Scientist: The target is the bacterial UPF0303 protein E0D97_06435, or possibly one domain of it: MAIADDIETLKRQEEALLFETFTEDDAWALGSRMRQRAADQNLPLVIDIQIAGRPLFYSALPGTSPDNPEWVRRKINVVMRYHKCSYRVSREIAAGGGALDELRGVAPIDFAPHGGCFPVHIRSVGVVGTVTVSGIPQREDHRFVFESLCEFLGTDPAPIALGLEG

The starting design is a 77-residue minibinder: MKNVTKGQLLFIISDLYQNYFGDGGYELIARAVIDNYDYDDLDEFVEEIVKEVLPDLKDPKKIEKFRKELKKRVEEQ

Structure prediction before any mutation:
């Protein structure tokens, strides 16, 4: 599948996965199900949910390392700067060439444009937070979050899913 | 590394790393780019990147795929 098709699919995911509200109880419910799904599949993921920079859920499964929380932070920064999921930013850079630009305040040490972080977008407000995982290849990090959000929101993933290979 | 910036190389190598191995390696990748940027020969650059960035990876199919894709993406810049 061409990279342009993936970018369009990612835009459709962002348009489809909107919240009416997102509370502390929602973060617990979503995070807890993500943790259980990751454990059931033996996935070595760190799971993080934040609203406005405030942590509402954090879990590190077996097999993760101190590096994973740093990747979470850097992925969050991308989503909160661009209001796009981090995998879409990754695909847009790969398609257009170039790099993050420290002169524009987007230093690679603080911004990781790689899959695994998806915005919490409240329909009446905009992007207010993030759902992030770190620990497996970036397309699969992204897919895990995407599928978790689809389950949580009751959205059929099939029409808007990325193909298995990028 | 003619006509390719350090920032472009950092993104390409990080992106490929994340596609195959998951999160990690940022400082190692950044150092590898800095240390090897002055190579003129792309094959030599790629071999040094693989050696520095993937020292503990044991899967030869992933290593070879990484090498080929890195070379291709640098050539496409």
């Amino acid at each position: 599948m061409a990279i342009a098709d993936d970018i369009e699919t990612l835009k459709r995911q962002e348009e489809a996965l909107l919240f009416e509200t997102f509370t502390e109880d929602d973060a617990w419910a979503l995070g807890s199900r993500m943790r259980q799904r990751a454990a059931d599949q033996n996935l070595p993921l760190v799971i993080d949910i934040q609203i406005a920079g405030r942590p509402l859920f954090y879990s590190a499964l077996p097999g993760t390392s101190p590096d994973n929380p740093e990747w979470v932070r850097r992925k969050i920064n991308v989503v909160m700067r661009y209001h796009k999921c981090s995998y879409r930013v990754s695909r847009e850079i790969a398609a257009g060439g170039g790099a993050l630009d420290e002169l524009r305040g987007v230093a690679p040490i603080d911004f990781a444009p790689h899959g695994g972080c998806f915005p919490v977008h409240i329909r009446s407000v905009g992007v207010v937070g993030t759902v992030t995982v770190s620990g497996i290849p970036q397309r699969e990090d992204h897919r895990f979050v995407f599928e978790s959000l689809c389950e949580f929101l009751g959205t059929d993933p099939a029409p808007i899913a990325l193909g298995l290979e990028g | 590394m003619k006509n390719v910036t350090k920032g472009q190389l950092l993104f390409i190598i990080s992106d490929l790393y994340q596609n195959y191995f998951g999160d990690g390696g940022y400082e190692l990748i950044a150092r590898a780019v800095i240390d090897n940027y002055d190579y003129d020969d792309l094959d030599e650059f790629v071999e040094e990147i693989v050696k520095e960035v993937l020292p503990d990876l044991k899967d030869p199919k992933k290593i070879e795929k990484f090498r080929k894709e890195l070379k291709k993406r640098v050539e496409e810049q």

Where does it sit on the target?

Colleague: The structures and outcomes here are all computed, not measured in a laboratory. On the binder's first helix, Phe11 rests against a target patch that includes Ile93 and Ala94, Asp15 pairs with the target's Arg91, and Gln18 and Asn19 meet the target's Gln138. Further along, the binder's Asp23 and Tyr26 reach the target's Trp71 and Arg74, respectively.

Scientist: The first trial is p.Gly7Glu/p.Gln77Asn, in helix 1 and at the binder's C-terminus. How does it fare?

Colleague: It is superior by the score and becomes the parent, the design on which further edits are made. Gly7 only grazes the target's Ala99, and Glu7 grazes Ala99 and Asp101. Position 77 loses a faint contact with the target's Gly97. Elsewhere the packing shifts, and the backbones of the binder's Gly24 and Gly25 gain hydrogen bonds to the target's Trp71 and Asp67. Neither new side chain's contacts explain the gain.

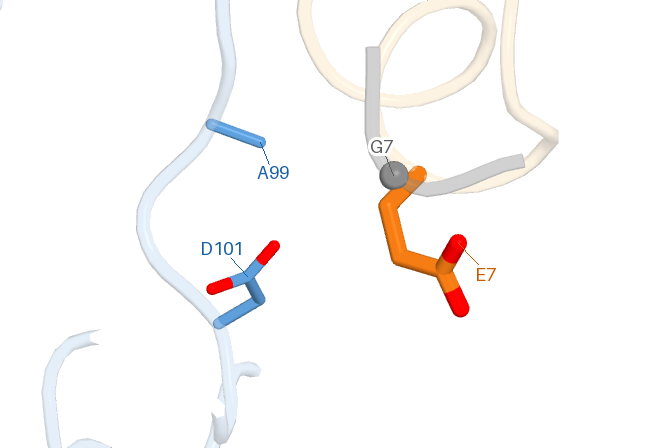
The p.Gly7Glu edit, with the old residue in gray, the new side chain in orange and the target's Ala99 and Asp101 in blue. Here and below, any dashes link polar atoms that lie close in one sampled model; a bond that most other predictions lack is treated as absent in the text.

Scientist: What about p.Ile12His/p.Asn19Tyr, both in helix 1?

Colleague: By the score this is superior, so both edits join the parent. Ile12 has no stable partner, whereas His12 lies against the target's Gly97 and hydrogen-bonds to its backbone. Position 19 leaves the target's Gln138, and the longer tyrosine rests on the target's Arg139 and bonds to the backbone of Gly166. Both rings combine a flat packing surface with a hydrogen-bond donor, which plausibly suits this accessible backbone, but their contributions cannot be separated.

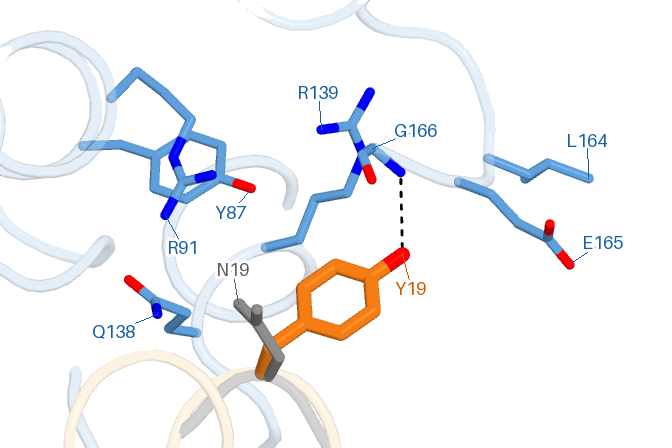
The p.Asn19Tyr edit, with target residues including Gln138, Arg139 and Gly166.

Scientist: And p.Gln18Asn/p.Tyr19Lys, side by side in that helix?

Colleague: It is far inferior by the score, and the parent stays. Asn18 retains the glutamine's contacts with the target's His114 and Gln138, even adding a hydrogen bond to His114. Lys19 still reaches the target's Gly166 but no longer lies against Arg139. Trading a ring for a positive charge near that arginine may be costly, though shortening residue 18 could also matter.

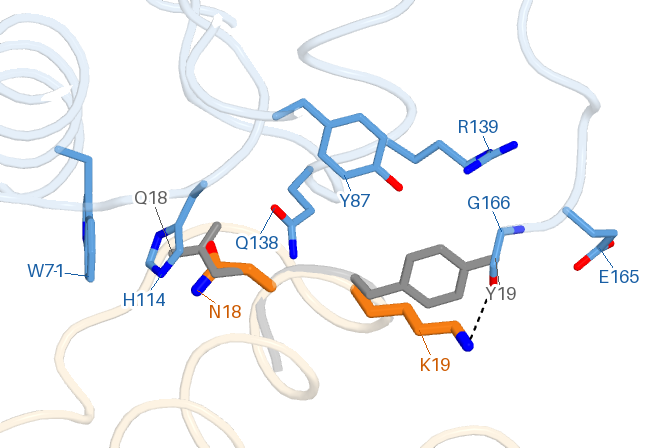
The p.Gln18Asn/p.Tyr19Lys edits, with target residues including His114, Gln138, Arg139 and Gly166.

Scientist: How does p.Tyr20Gln/p.Leu57Ile do, in helix 1 and a later loop?

Colleague: This pair is far inferior by the score and is dropped. In the parent, Tyr20 only brushes the target's Pro137, and Leu57 has no lasting target contact. The variant cannot be placed reliably on the target, and those sparse contacts do not explain why.

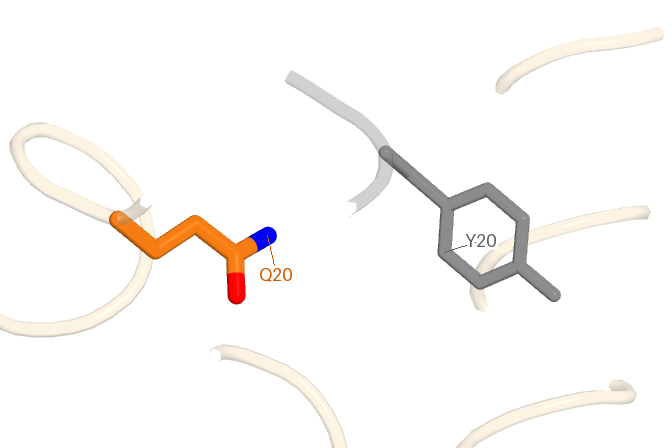
The p.Tyr20Gln edit laid onto the parent's pose, with no target residue close enough to draw.

Scientist: What happens with p.Tyr20Gln/p.Glu76Ala, where the partner edit is in helix 4?

Colleague: Again the result is far inferior by the score, with no dependable placement. The binder's Glu76 makes no steady contact with the target in the parent. Suspicion falls on the shared edit at position 20, although neither trial isolates it.

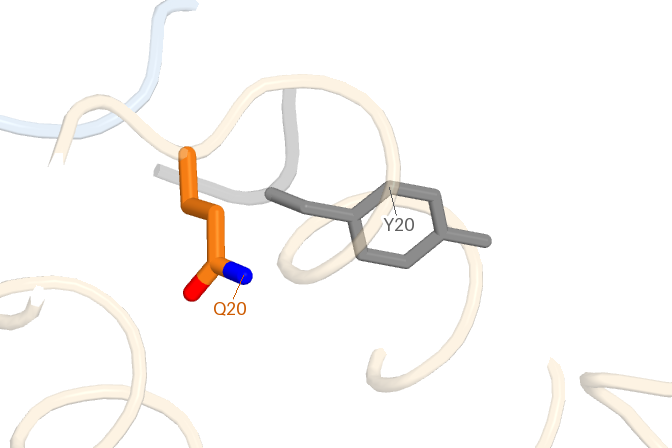
The p.Tyr20Gln edit, with no target residue near enough to show.

Scientist: And p.Tyr20Gln/p.Leu42Ala, with the partner in helix 3?

Colleague: It is inferior by the score, though less severely, and the parent stands. Gln20 brushes the target's Pro137 just as tyrosine does, and position 42 engages the target in neither form. Perhaps the tyrosine ring supports the binder's own shape, but the target contacts offer no explanation.

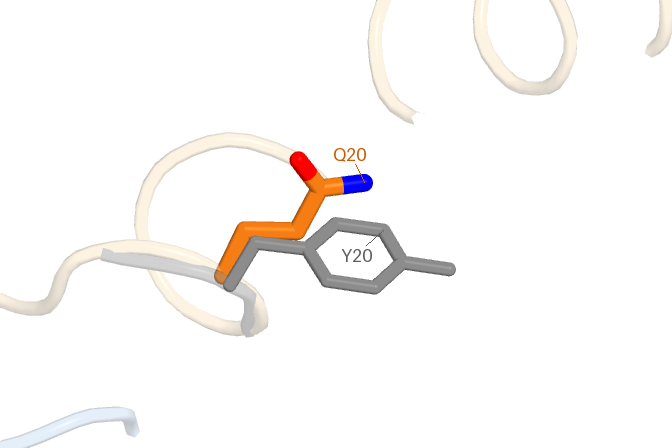
The p.Tyr20Gln edit in this variant, with no target residue within drawing range.

Scientist: What does p.Tyr19Asn/p.Glu76Ala give?

Colleague: A design inferior by the score, which is not kept. Restoring asparagine recovers the hydrogen bond to the target's Gln138 but gives up Arg139 and Gly166. Position 76 stays out of the interface. That supports a useful role for the tyrosine's reach and ring, provided the alanine is not responsible.

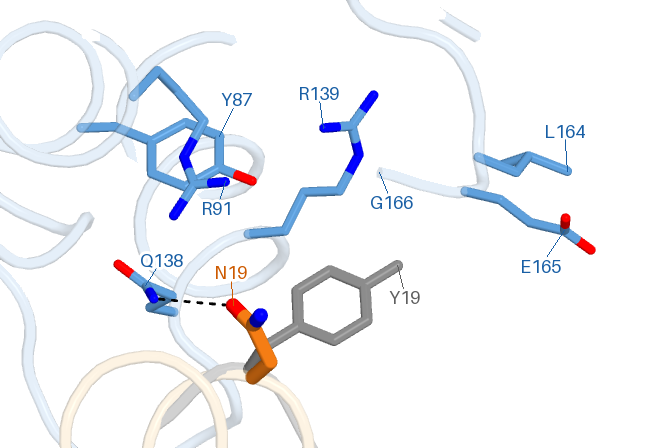
The p.Tyr19Asn edit, with target residues including Gln138, Arg139 and Gly166.

Scientist: How about p.Leu28Pro/p.Leu42Ala, in helices 2 and 3?

Colleague: It is about level by the score, so the parent is retained. Neither position holds a target contact before or after. Proline often disrupts a helix, and removing leucines can loosen a core, yet this pair appears tolerated. That also makes the alanine a less likely cause of the earlier loss alongside p.Tyr20Gln.

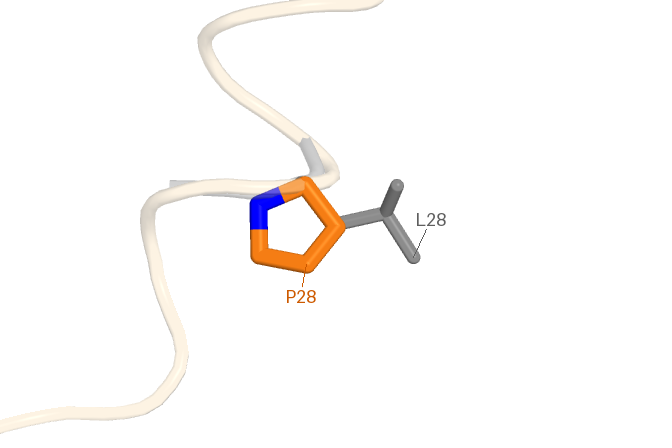
The p.Leu28Pro edit, with no target residue close enough to appear.

Scientist: What comes of p.Glu7Asn/p.Asp15Asn, replacing acids with amides in helix 1?

Colleague: By the score it is far inferior, and it is set aside. Position 7 remains at the fringe, near the target's Gly98. Asn15 keeps the hydrogen bond to the target's Ser90 and its own backbone's bond to Gln138, but loses the side-chain bond to Gln138 and the salt bridge with Arg91. Since asparagine is nearly the same size as aspartate, the missing charge is a likely cause, though position 7 changes too.

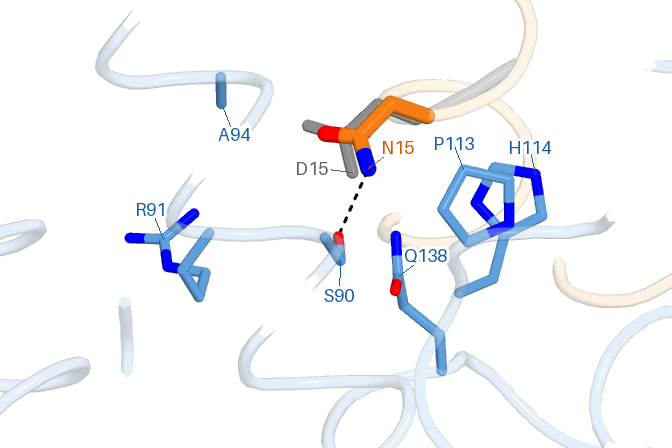
The p.Asp15Asn edit, with target residues including Ser90, Arg91 and Gln138.

Scientist: And p.Glu7Trp/p.Phe11Met, a helical turn apart?

Colleague: That is far inferior to the parent by the score, and its position on the target is uncertain. The parent's Phe11 sits against the target's Ile93, Ala94 and Gly98. Flexible methionine may cover this nonpolar patch less well than a rigid ring, or the bulky tryptophan may interfere at the edge.

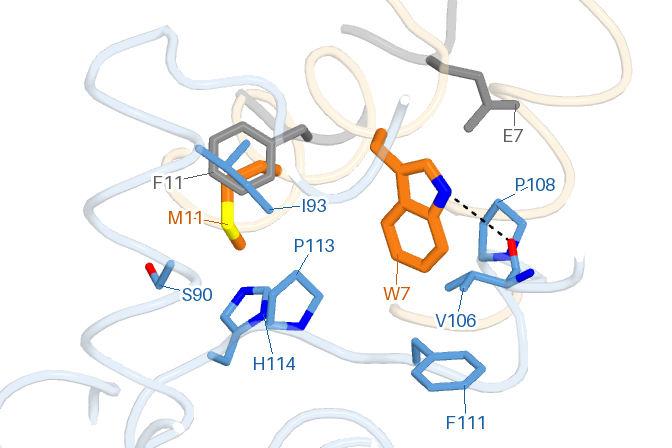
The p.Glu7Trp/p.Phe11Met edits, with target residues including Ile93, Pro108, Phe111 and Pro113.

Scientist: In the same helix, what about p.Phe11Tyr/p.Tyr19Arg?

Colleague: The variant is far inferior by the score, so neither edit stays. Tyr11 keeps the target's Ile93 and Gly98 and adds Leu100 and Pro113, but loses Ala94. Arg19, like the earlier lysine, bonds to the target's Gly166 without resting on Arg139. The binder's Gln8 also loses its bond to the target's Gly97. A hydroxyl in a nonpolar patch and a positive charge near an arginine are both plausible liabilities.

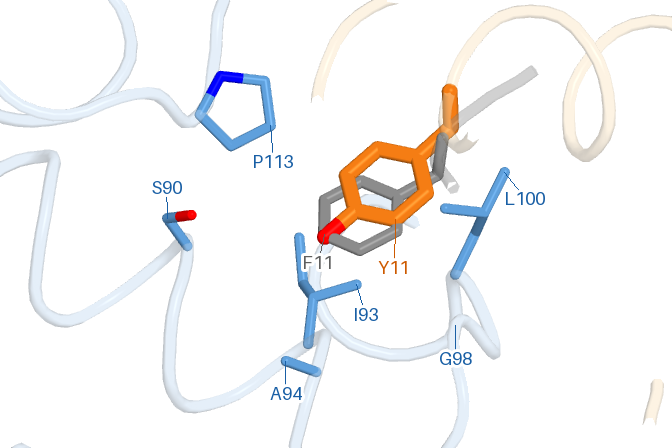
The p.Phe11Tyr edit, with target residues including Ile93, Ala94, Gly98 and Leu100.

Scientist: How does p.Asp15Thr/p.Glu27Leu compare, spanning helices 1 and 2?

Colleague: It is far inferior by the score and is discarded. In the parent, Asp15 pairs with the target's Arg91, while Glu27 lies against the target's Trp71 and forms a salt bridge with Arg74. No trustworthy arrangement emerges for the variant, but neither replacement carries a charge to complement those arginines, which may account for the loss.

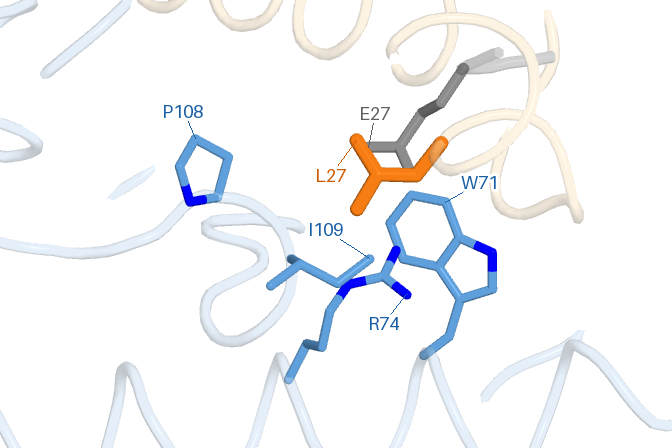
The p.Glu27Leu edit, with the target's Trp71, Arg74, Pro108 and Ile109.

Scientist: What of p.Tyr20Glu/p.Glu75Lys, in helices 1 and 4?

Colleague: Far inferior by the score, it leaves the parent in place. Tyr20 scarcely meets the target, Glu75 has no steady partner there, and the variant's contacts cannot be read reliably. Every variant lacking Tyr20 has lost ground, hinting at an indirect role, although the charge reversal could contribute here.

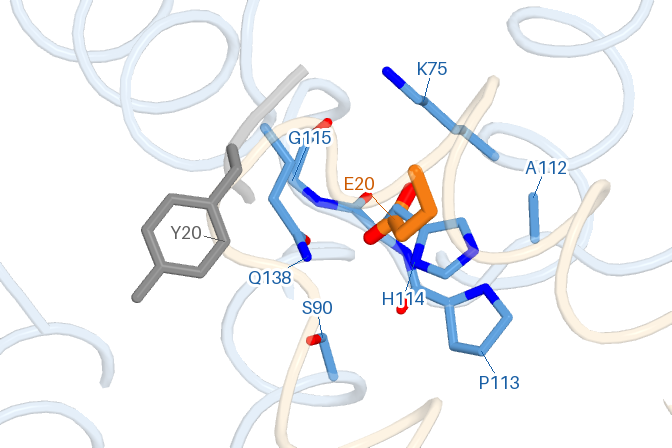
The p.Tyr20Glu edit laid onto the parent's pose, with target residues including Lys75, His114 and Gln138.

Scientist: And p.Gln8Val/p.Gln18Leu, which makes helix 1 more hydrophobic?

Colleague: By the score this pair is far inferior, and it is not carried forward. Gln8 bonds to the backbone of the target's Gly97 and lies along Gly98 and Ala99, all of which the shorter valine loses. Leu18 preserves the contacts with the target's His114 and Gln138 and adds Trp71, while the binder's Glu27 loses its packing there. The clearest loss is at position 8, but leucine is not thereby shown to be harmless.

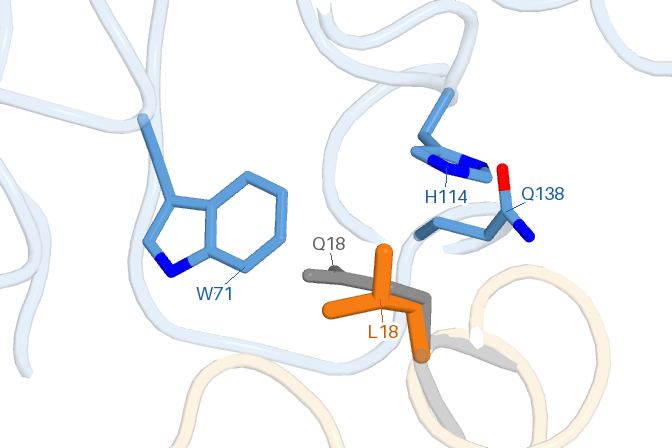
The p.Gln18Leu edit, with the target's Trp71, His114 and Gln138.

Scientist: What is the outcome of p.Phe11Val/p.Glu27Arg, in helices 1 and 2?

Colleague: It is far inferior to the parent by the score, with no convincing fit to the target. Valine is probably too small to replace the ring against the target's Ile93 and Ala94. Arg27 would put a positive charge where glutamate pairs with the target's Arg74. Either could be responsible.

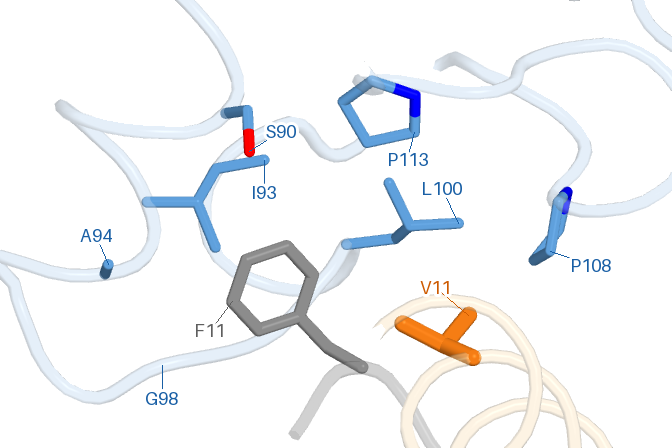
The p.Phe11Val edit, with target residues including Ile93, Ala94 and Gly98.

Scientist: How about p.Asp15Tyr/p.Asp23Ile, in helix 1 and the loop after it?

Colleague: This variant is far inferior by the score and is dropped. The parent's Asp23 rests on the target's Trp71 and hydrogen-bonds to Asn68, Ser134 and the Gly135 backbone, despite the nearby negative charge of the target's Asp141. An isoleucine side chain cannot make those bonds, and Tyr15 cannot replace the salt bridge to the target's Arg91. That reasoning is inference, since the variant has no reliable placement.

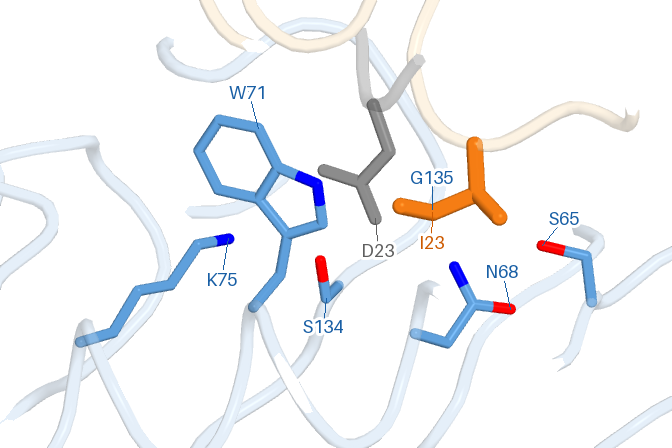
The p.Asp23Ile edit, with target residues including Asn68, Trp71, Ser134 and Gly135.

Scientist: And p.Gly22Gln/p.Asn77Arg, in that loop and at the C-terminus?

Colleague: It is far inferior by the score, so the parent holds. Gly22 skims the target's Ile136 and Pro137, and in this parent Asn77 bonds to the backbone of the target's Gly97. The variant's geometry is unresolved. Glutamine might hinder a turn that glycine allows, or arginine might fit poorly at the terminus.

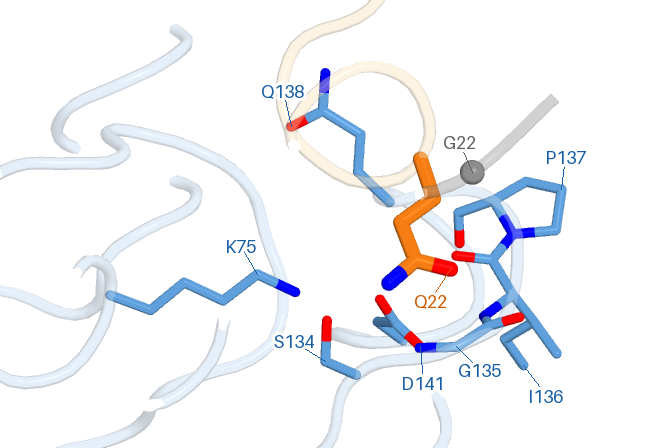
The p.Gly22Gln edit laid onto the parent's pose, with target residues including Ile136, Pro137 and Gln138.

Scientist: Which design is best overall?

Colleague: The one from the second trial, carrying p.Gly7Glu/p.Ile12His/p.Asn19Tyr/p.Gln77Asn. It is far superior to the starting design by the score, and its interface is predicted with confidence. Its sequence is: MKNVTKEQLLFHISDLYQYYFGDGGYELIARAVIDNYDYDDLDEFVEEIVKEVLPDLKDPKKIEKFRKELKKRVEEN

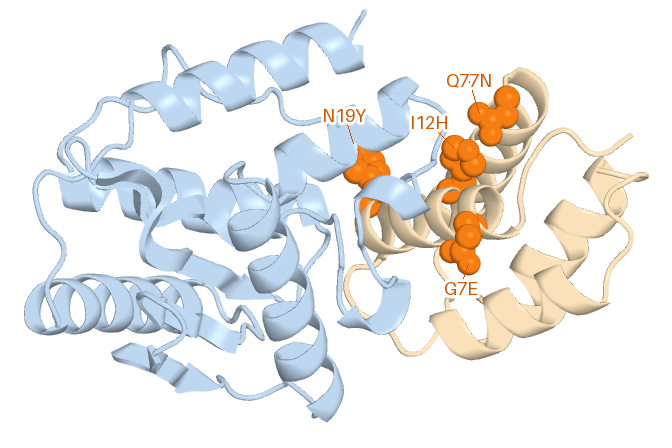
The whole final complex, with the target in pale blue, the binder in pale orange and side chains that differ from the start as orange spheres.

Scientist: So what does this target want from a binder?

Colleague: The predictions favor a first helix that combines rings with well-placed polar groups. Phe11 covers the target's nonpolar Ile93 and Ala94, and Asp15 supplies a negative charge for Arg91. The binder's Gln8 and His12, joined by the terminal Asn77, offer hydrogen bonds to the target's Gly97 backbone. Gln18 lies against the target's His114 and Gln138, while Tyr19 spans Arg139 and Gly166. Beyond that helix, the favored design has a small polar acid at 23 for the target's Asn68 and Ser134, an aromatic ring at 26 for Trp71, and an acid at 27 for Arg74.

The predictions argue against removing the acids at binder positions 15, 23 and 27, putting positive charge at 19 or 27, replacing Phe11, or making position 8 short and nonpolar. They also favor keeping the binder's Tyr20 and perhaps Gly22, however little these touch the target. Because the edits all come in pairs, each single-position preference remains an inference, best supported where different trials agree.